# Residue replacements in a minibinder against a DUF2914 protein

The target is a DUF2914 domain-containing protein from Geobacteraceae.

Target sequence: MAVTTKIVKGNPIDSVRRISSSSVKALFCFTRLSKDGEDEAAIKHVWYKNDHVVAEYDLPVKGTRWRTYSRKLIEKGANGDWRVEALDEDGNILKSVNFRIN

Starting binder sequence: GLSGLSSAELAARHARIQEEMQAVVRELKRRLRLSREQRKELNYRIRMATQSPEARRALEAKMAALRGAAREEGDREARGLVEELERLYRELIA

Predicted complex (target, then binder):
Amino acid sequence: MAVTTKIVKGNPIDSVRRISSSSVKALFCFTRLSKDGEDEAAIKHVWYKNDHVVAEYDLPVKGTRWRTYSRKLIEKGANGDWRVEALDEDGNILKSVNFRIN
Amino acid sequence: GLSGLSSAELAARHARIQEEMQAVVRELKRRLRLSREQRKELNYRIRMATQSPEARRALEAKMAALRGAAREEGDREARGLVEELERLYRELIA
């Protein structure tokens, strides 16, 4: 799981730990998943700024090896401590990533 | 609360404790026969508890219901798990 400035051919090109809000118009949270079985499932990305929820994205998982991402627009005044969590269908936190926008 | 921590450190601490609370809920499901919808609701309330005082009160109400269910079942292990959940909650909001 990574926050990245760009997705190219379904893959993140970098892994952001700290970035200026003036450097980008959007950030992407990439998640690679493995699951058992062929049934369609879903995950949710929850984006937090300074520990408050600012966006949620429902993302289908359509294979046993799946890559997906959510996109968050980065507007002026977005500076702060950010986190994205990936949740399973039962709302369990699977993974999280923290980063800073300056 | 923990007045010496940065906002990033507090957020990481909250996330760690919330994950531990969700692990306790997973252990409780068999003991109290929690439906999938009940587990989803508990996991949601745990995740949202740091967002507002109203969200905290909603989780407290759910934990009180779990304590009642554990007492009705007479399940000592379920009672211990609810006590652990309550301890983690107090740590979360400290």

All structures here are computed, and every verdict on binding is a prediction rather than a measurement.

## Step 1: Q22D and R36G

The starting binder is the first template, the best design so far. Its Q22, on helix 1, hydrogen-bonds to the backbone of target G91 and I93 and rests against N92. Its R36, on helix 2, forms salt bridges with target E89 and D90.

This variant's predicted binding is weaker than the template's, and it cannot be placed reliably. Aspartate cannot donate glutamine's hydrogen bonds and glycine cannot form salt bridges, so either could be responsible.

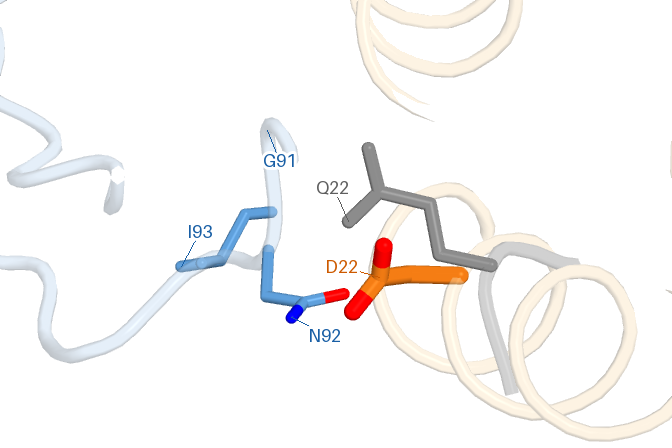
Q22D beside target G91, N92 and I93, with the old side chain gray, the new one orange and target residues blue. These views use one predicted model apiece and draw its polar contacts as dashes; the text counts only contacts that most of the models share.

## Step 2: A8V and R39E

Binder A8, on helix 1, touches target D81, while R39, on helix 2, pairs with target D90.

Under these replacements, predicted binding is worse and the pose is uncertain. Glutamate may repel D90, though valine's extra bulk could also matter.

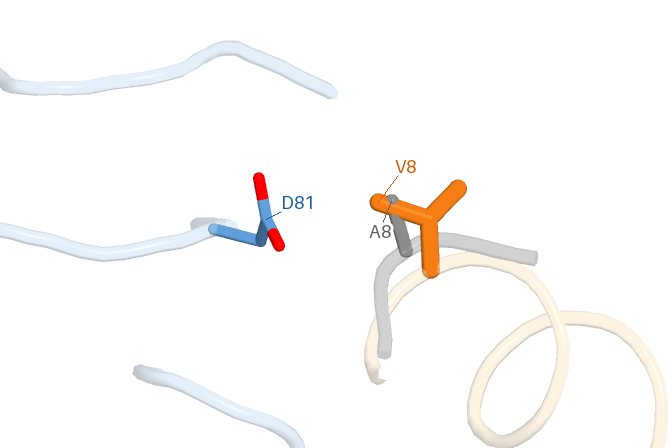
A8V beside target D81.

## Step 3: R36N

The binder arginine that bridges to target E89 and D90 now changes alone.

What R36N produces is weaker predicted binding, with no dependable placement. Short, neutral asparagine probably lacks the reach and charge this acidic loop calls for.

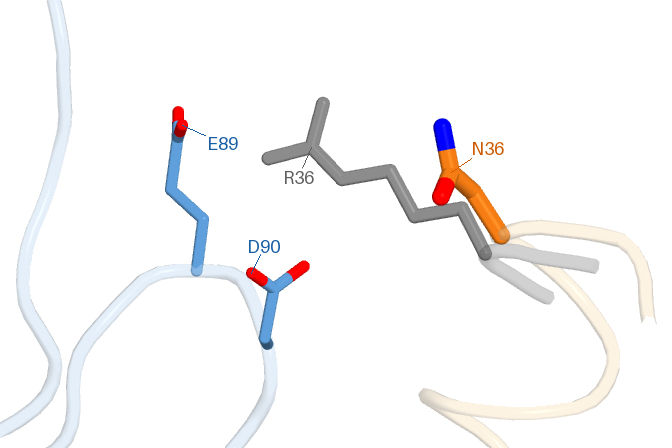
R36N beside target E89 and D90.

## Step 4: E19D

Binder E19, on helix 1, lies against target I93.

With E19D applied, binding is expected to be reduced, and the pose is unresolved. The charge is unchanged, which suggests that the shorter side chain covers I93 less well.

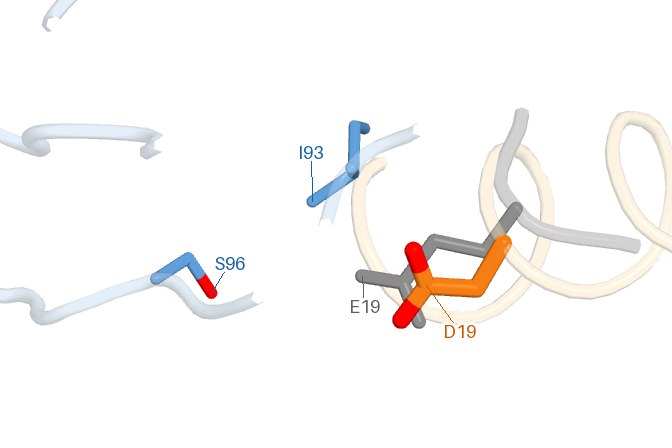
E19D beside target I93 and S96.

## Step 5: R26V and K40H

Binder R26, on helix 1, hydrogen-bonds to target N92, and K40, on helix 2, leans on target D90.

Modelled binding falls below the template's, and no clear pose emerges. Valine cannot keep the hydrogen bond and histidine gives up most of the positive charge, but their effects cannot be separated.

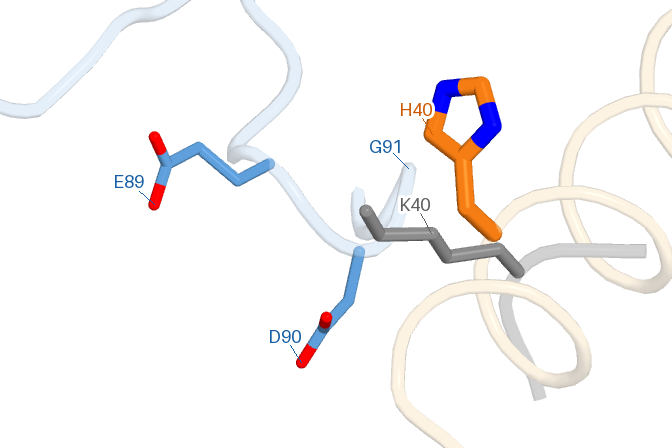
K40H beside target E89, D90 and G91.

## Step 6: N43E and R47V

Both positions are on binder helix 2. N43 sits against target G91 and hydrogen-bonds to N92 and the D90 backbone, while R47 touches target L87.

Under this pair, predicted binding is worse and the placement is doubtful. Glutamate brings negative charge toward an acidic loop, and valine may fall short of L87.

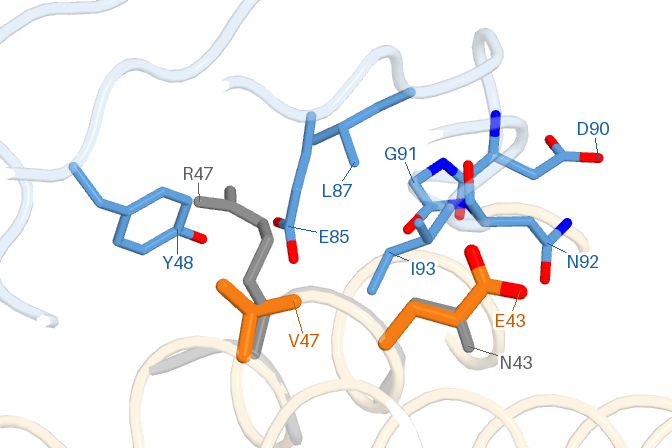
R47V and N43E laid onto the earlier design's pose, near target Y48, E85, L87 and D90 to I93.

## Step 7: R47Q

Binder R47, the neighbor of target L87, is replaced on its own.

The result is weaker predicted binding, without a trustworthy pose. Arginine's length, or its charge near target E85, seems to matter. The starting design remains the template.

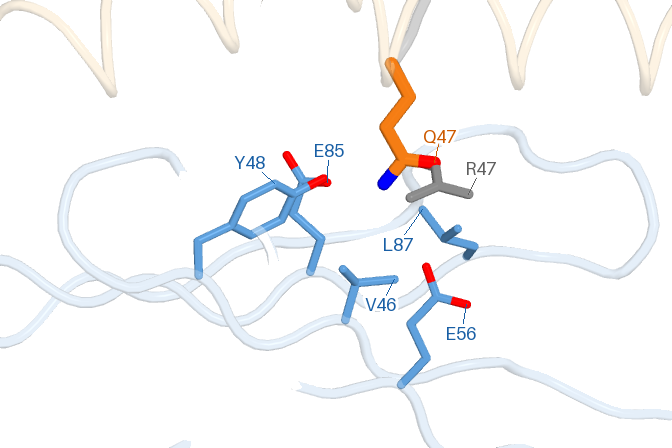
R47Q laid onto the earlier design's pose, near target V46, Y48, E56, E85 and L87.

## Step 8: K40R and Q51L

Binder K40 touches target D90. Binder Q51, further along helix 2, hydrogen-bonds to the backbone of target D51 and V53.

With both applied, predicted binding is greatly enhanced. R40 stays against target D90, adding a salt bridge to it and a hydrogen bond to the E89 backbone. L51 gives up the backbone bonds and rests on target D51.

Elsewhere, binder R47 gains a hydrogen bond to target Y48 and a salt bridge with E85. Binder Q18 meets target I93, and binder H14 loses its hydrogen bond to target D51. The binder appears to settle differently, and neither replacement can be credited alone. This variant becomes the template.

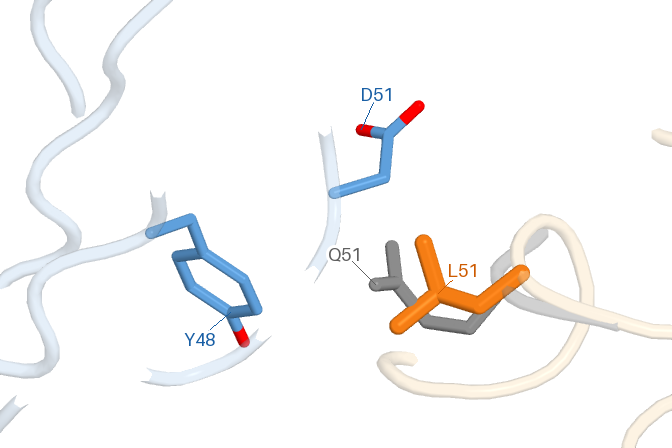
Q51L beside target Y48 and D51, with the old binder laid onto the new pose.

## Step 9: E19Q and R40H

Binder E19 contacts target I93, while R40 holds target D90 and the E89 backbone.

This variant's predicted binding is on par with the template's. Q19 keeps its contact and adds hydrogen bonds to the backbone of target I93 and L94. H40 still touches D90 but loses the salt bridge and backbone bond. A gain and a loss may cancel, and the template is unchanged.

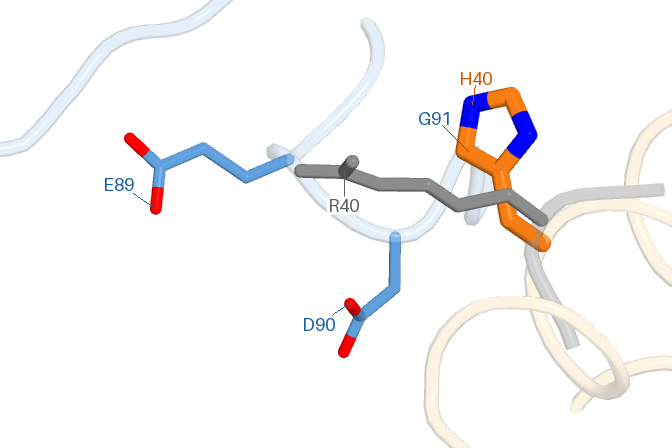
R40H beside target E89, D90 and G91.

## Step 10: M48L

Binder M48, on helix 2, lies against the target's Y48.

Under M48L, predicted binding is much worse, and the pose becomes uncertain. Both side chains are hydrophobic, so shape is the likely issue: flexible methionine may fit the ring in a way branched leucine cannot.

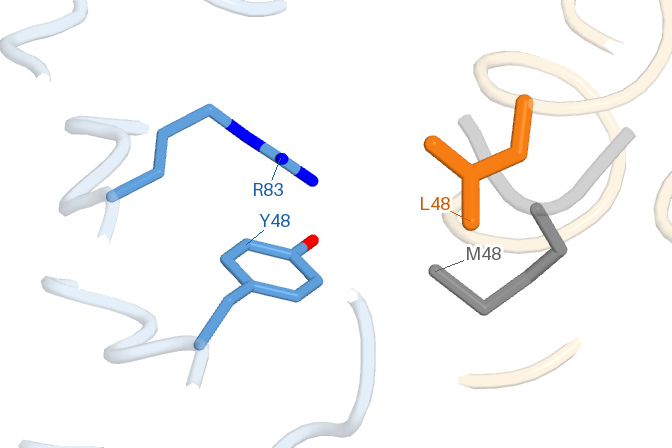
M48L beside target Y48 and R83.

## Step 11: E72R

Binder E72, on helix 3, has no lasting contact with the target.

E72R leaves predicted binding essentially unaltered. Arginine makes no stable contact either, which probably explains why reversing the charge matters so little. It is not carried forward.

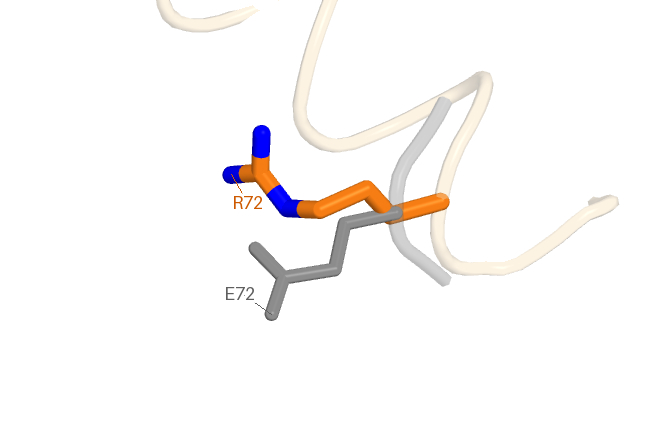
E72R, with no target residue close enough to be drawn.

## Step 12: A15D and L51K

Binder A15, on helix 1, grazes target S96, and binder L51 rests on target D51.

With these applied, expected binding is sharply reduced, and no reliable placement is found. Lysine might in principle pair with D51, but either new charge could be costly to bury at the interface.

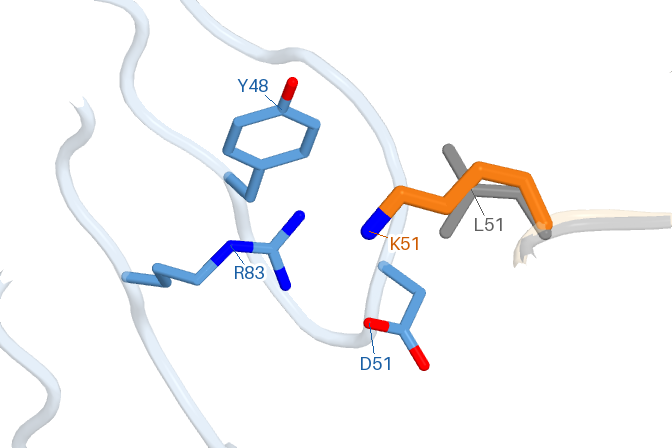
L51K laid onto the earlier design's pose, near target Y48, D51 and R83.

## Step 13: E19V and Q22Y

Binder E19 touches target I93, and Q22 bonds to the backbone of target G91 and I93.

Predicted binding is far weaker than the template's, with an unresolved pose. Valine shortens position 19, and tyrosine puts a bulky ring where an amide fitted. Either may disturb the fit.

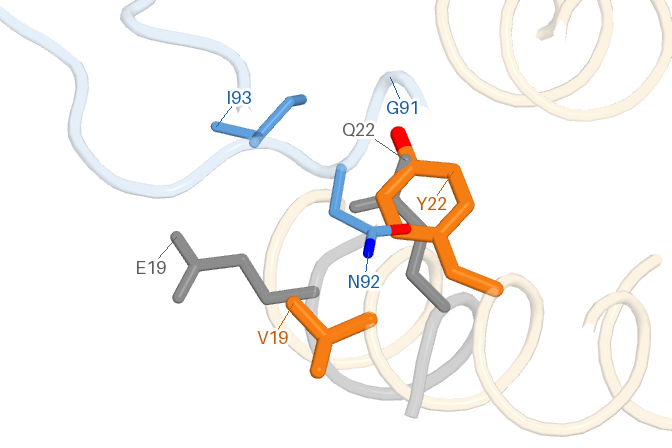
Q22Y and E19V beside target G91, N92 and I93.

## Step 14: E19Q

Binder E19, lying against target I93, becomes glutamine with no accompanying change.

Under E19Q, predicted binding is better. Q19 keeps the contact and hydrogen-bonds to the I93 backbone. Glutamine retains the length that aspartate lacked and can donate a hydrogen bond, which plausibly explains the gain. It also suggests that R40H offset this benefit in step 9. This variant becomes the template.

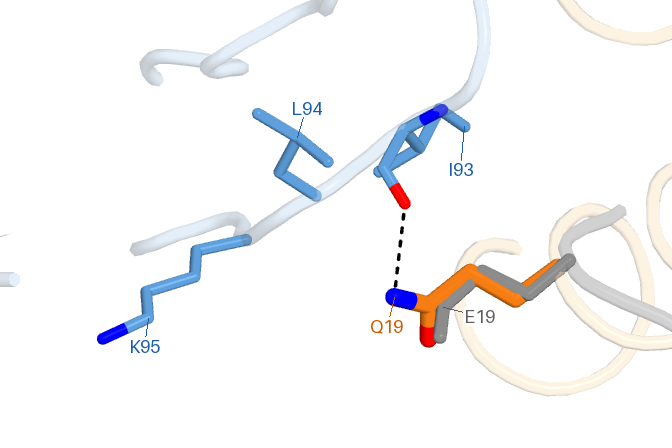
E19Q beside target I93, L94 and K95.

## Step 15: Q18L

Binder Q18, on helix 1, also sits against target I93.

What Q18L produces is much weaker predicted binding. L18 still touches I93, but binder Q19 loses its hold on that residue and Q22 loses its bond to the target G91 backbone. Binder Q22 now touches I93, and R47 bonds to the G91 backbone instead. Leucine seems to shift its neighbors into a poorer arrangement.

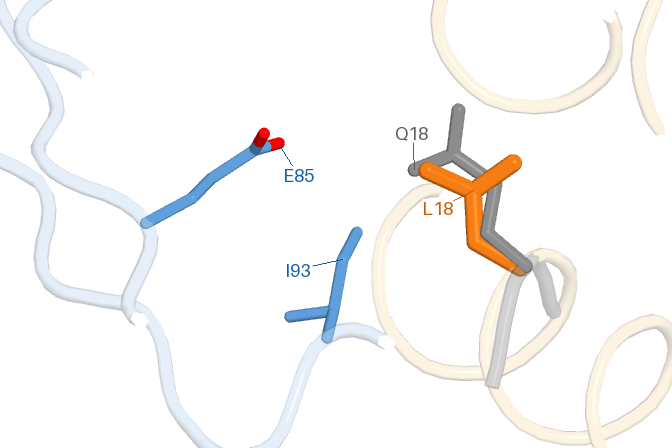
Q18L beside target E85 and I93.

## Step 16: Q22V

Binder Q22, with its bonds to the backbone of target G91 and I93, changes alone.

With Q22V applied, modelled binding is strongly reduced and the placement is unreliable. Valine's side chain cannot hydrogen-bond. Together with the aspartate and tyrosine variants, this points to a need for an amide of glutamine's reach.

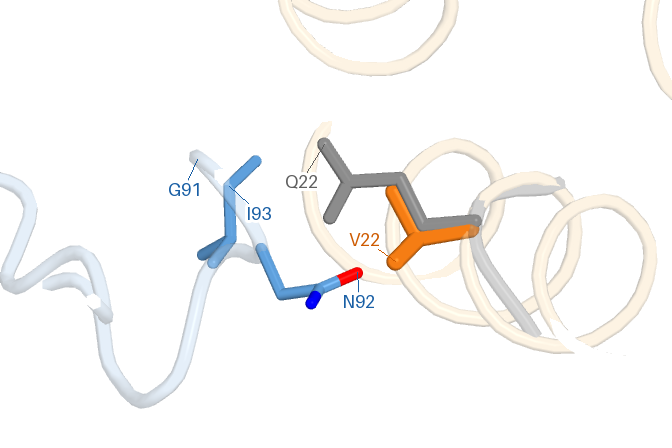
Q22V laid onto the earlier design's pose, near target G91, N92 and I93.

## Step 17: R36L

Binder R36 still forms its salt bridges with target E89 and D90.

This variant's predicted binding is far below the template's. L36 only brushes D90, and the salt bridges are gone. As with glycine and asparagine, losing a long, positive side chain is the likely cost.

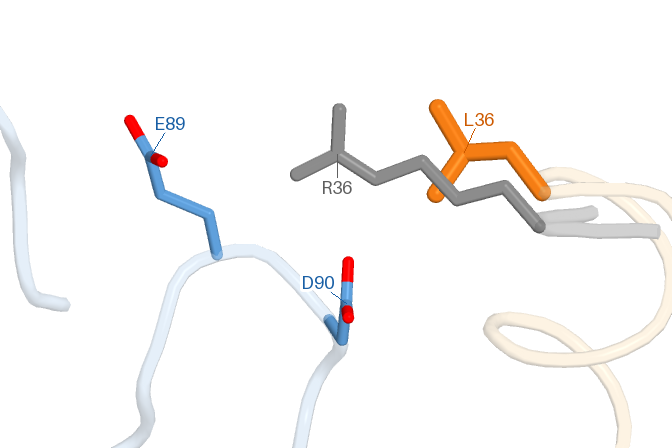
R36L beside target E89 and D90.

## Step 18: Q22R and N43D

Binder Q22 and N43 hydrogen-bond to the target's D90 to I93 loop from different helices.

Under this pair, predicted binding is much worse, and no pose is well supported. Arginine may be too long for the backbone bonds, while aspartate loses asparagine's donor group and adds negative charge near D90. The template stands.

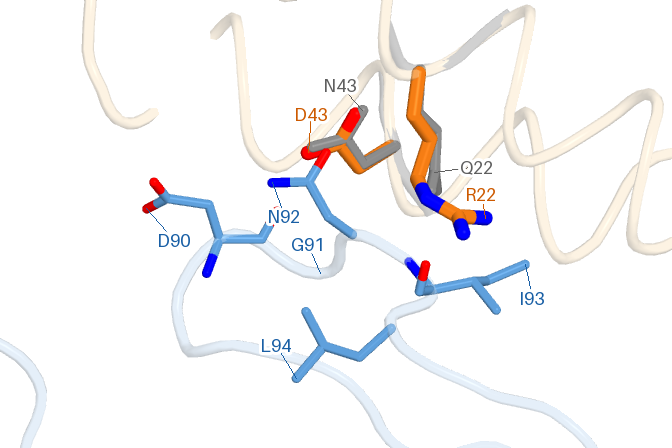
Q22R and N43D laid onto the earlier design's pose, near target D90 to L94.

## The final design

The best design overall comes from step 14 and carries E19Q, K40R and Q51L. It is predicted to bind far better than the starting design, and its interface is modelled with confidence.

Final binder sequence: GLSGLSSAELAARHARIQQEMQAVVRELKRRLRLSREQRRELNYRIRMATLSPEARRALEAKMAALRGAAREEGDREARGLVEELERLYRELIA

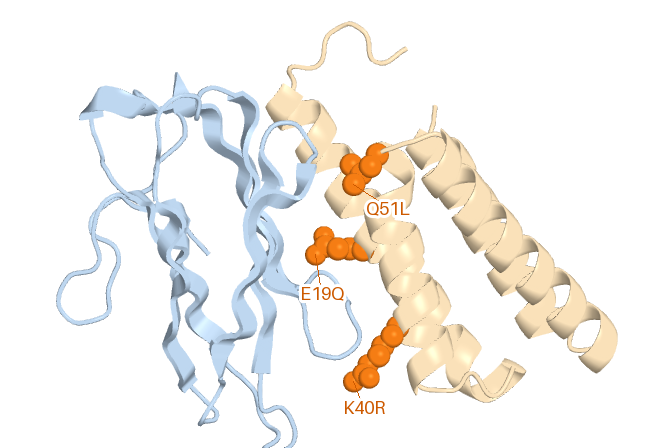
The whole final complex, with the target pale blue, the binder pale orange and side chains that differ from the start as orange spheres.

## What this target wants from a binder

The predictions favor a binder built around the target's E89 to I93 loop. Its acidic end suits long, positive side chains at binder positions 36, 39 and 40, with the clearest evidence for R36. The rest suits hydrogen-bond donors: glutamine at binder positions 19 and 22, alongside R26 and N43, which were tested only in pairs. Binder Q18 is preferred to leucine against target I93.

Beyond the loop, the predictions favor binder R47 reaching target Y48, E85 and L87, and binder M48 rather than leucine. Binder L51 fits against target D51, though its benefit is never separated from that of R40.

They disfavor shortening positions 19, 36 or 47 and swapping the amides at 18 or 22 for hydrophobic groups. Acids facing the loop also appear unfavorable, although that evidence comes from paired replacements. Positive charge seems useful where it reaches a partner, and adding it at binder position 72 brings no predicted gain.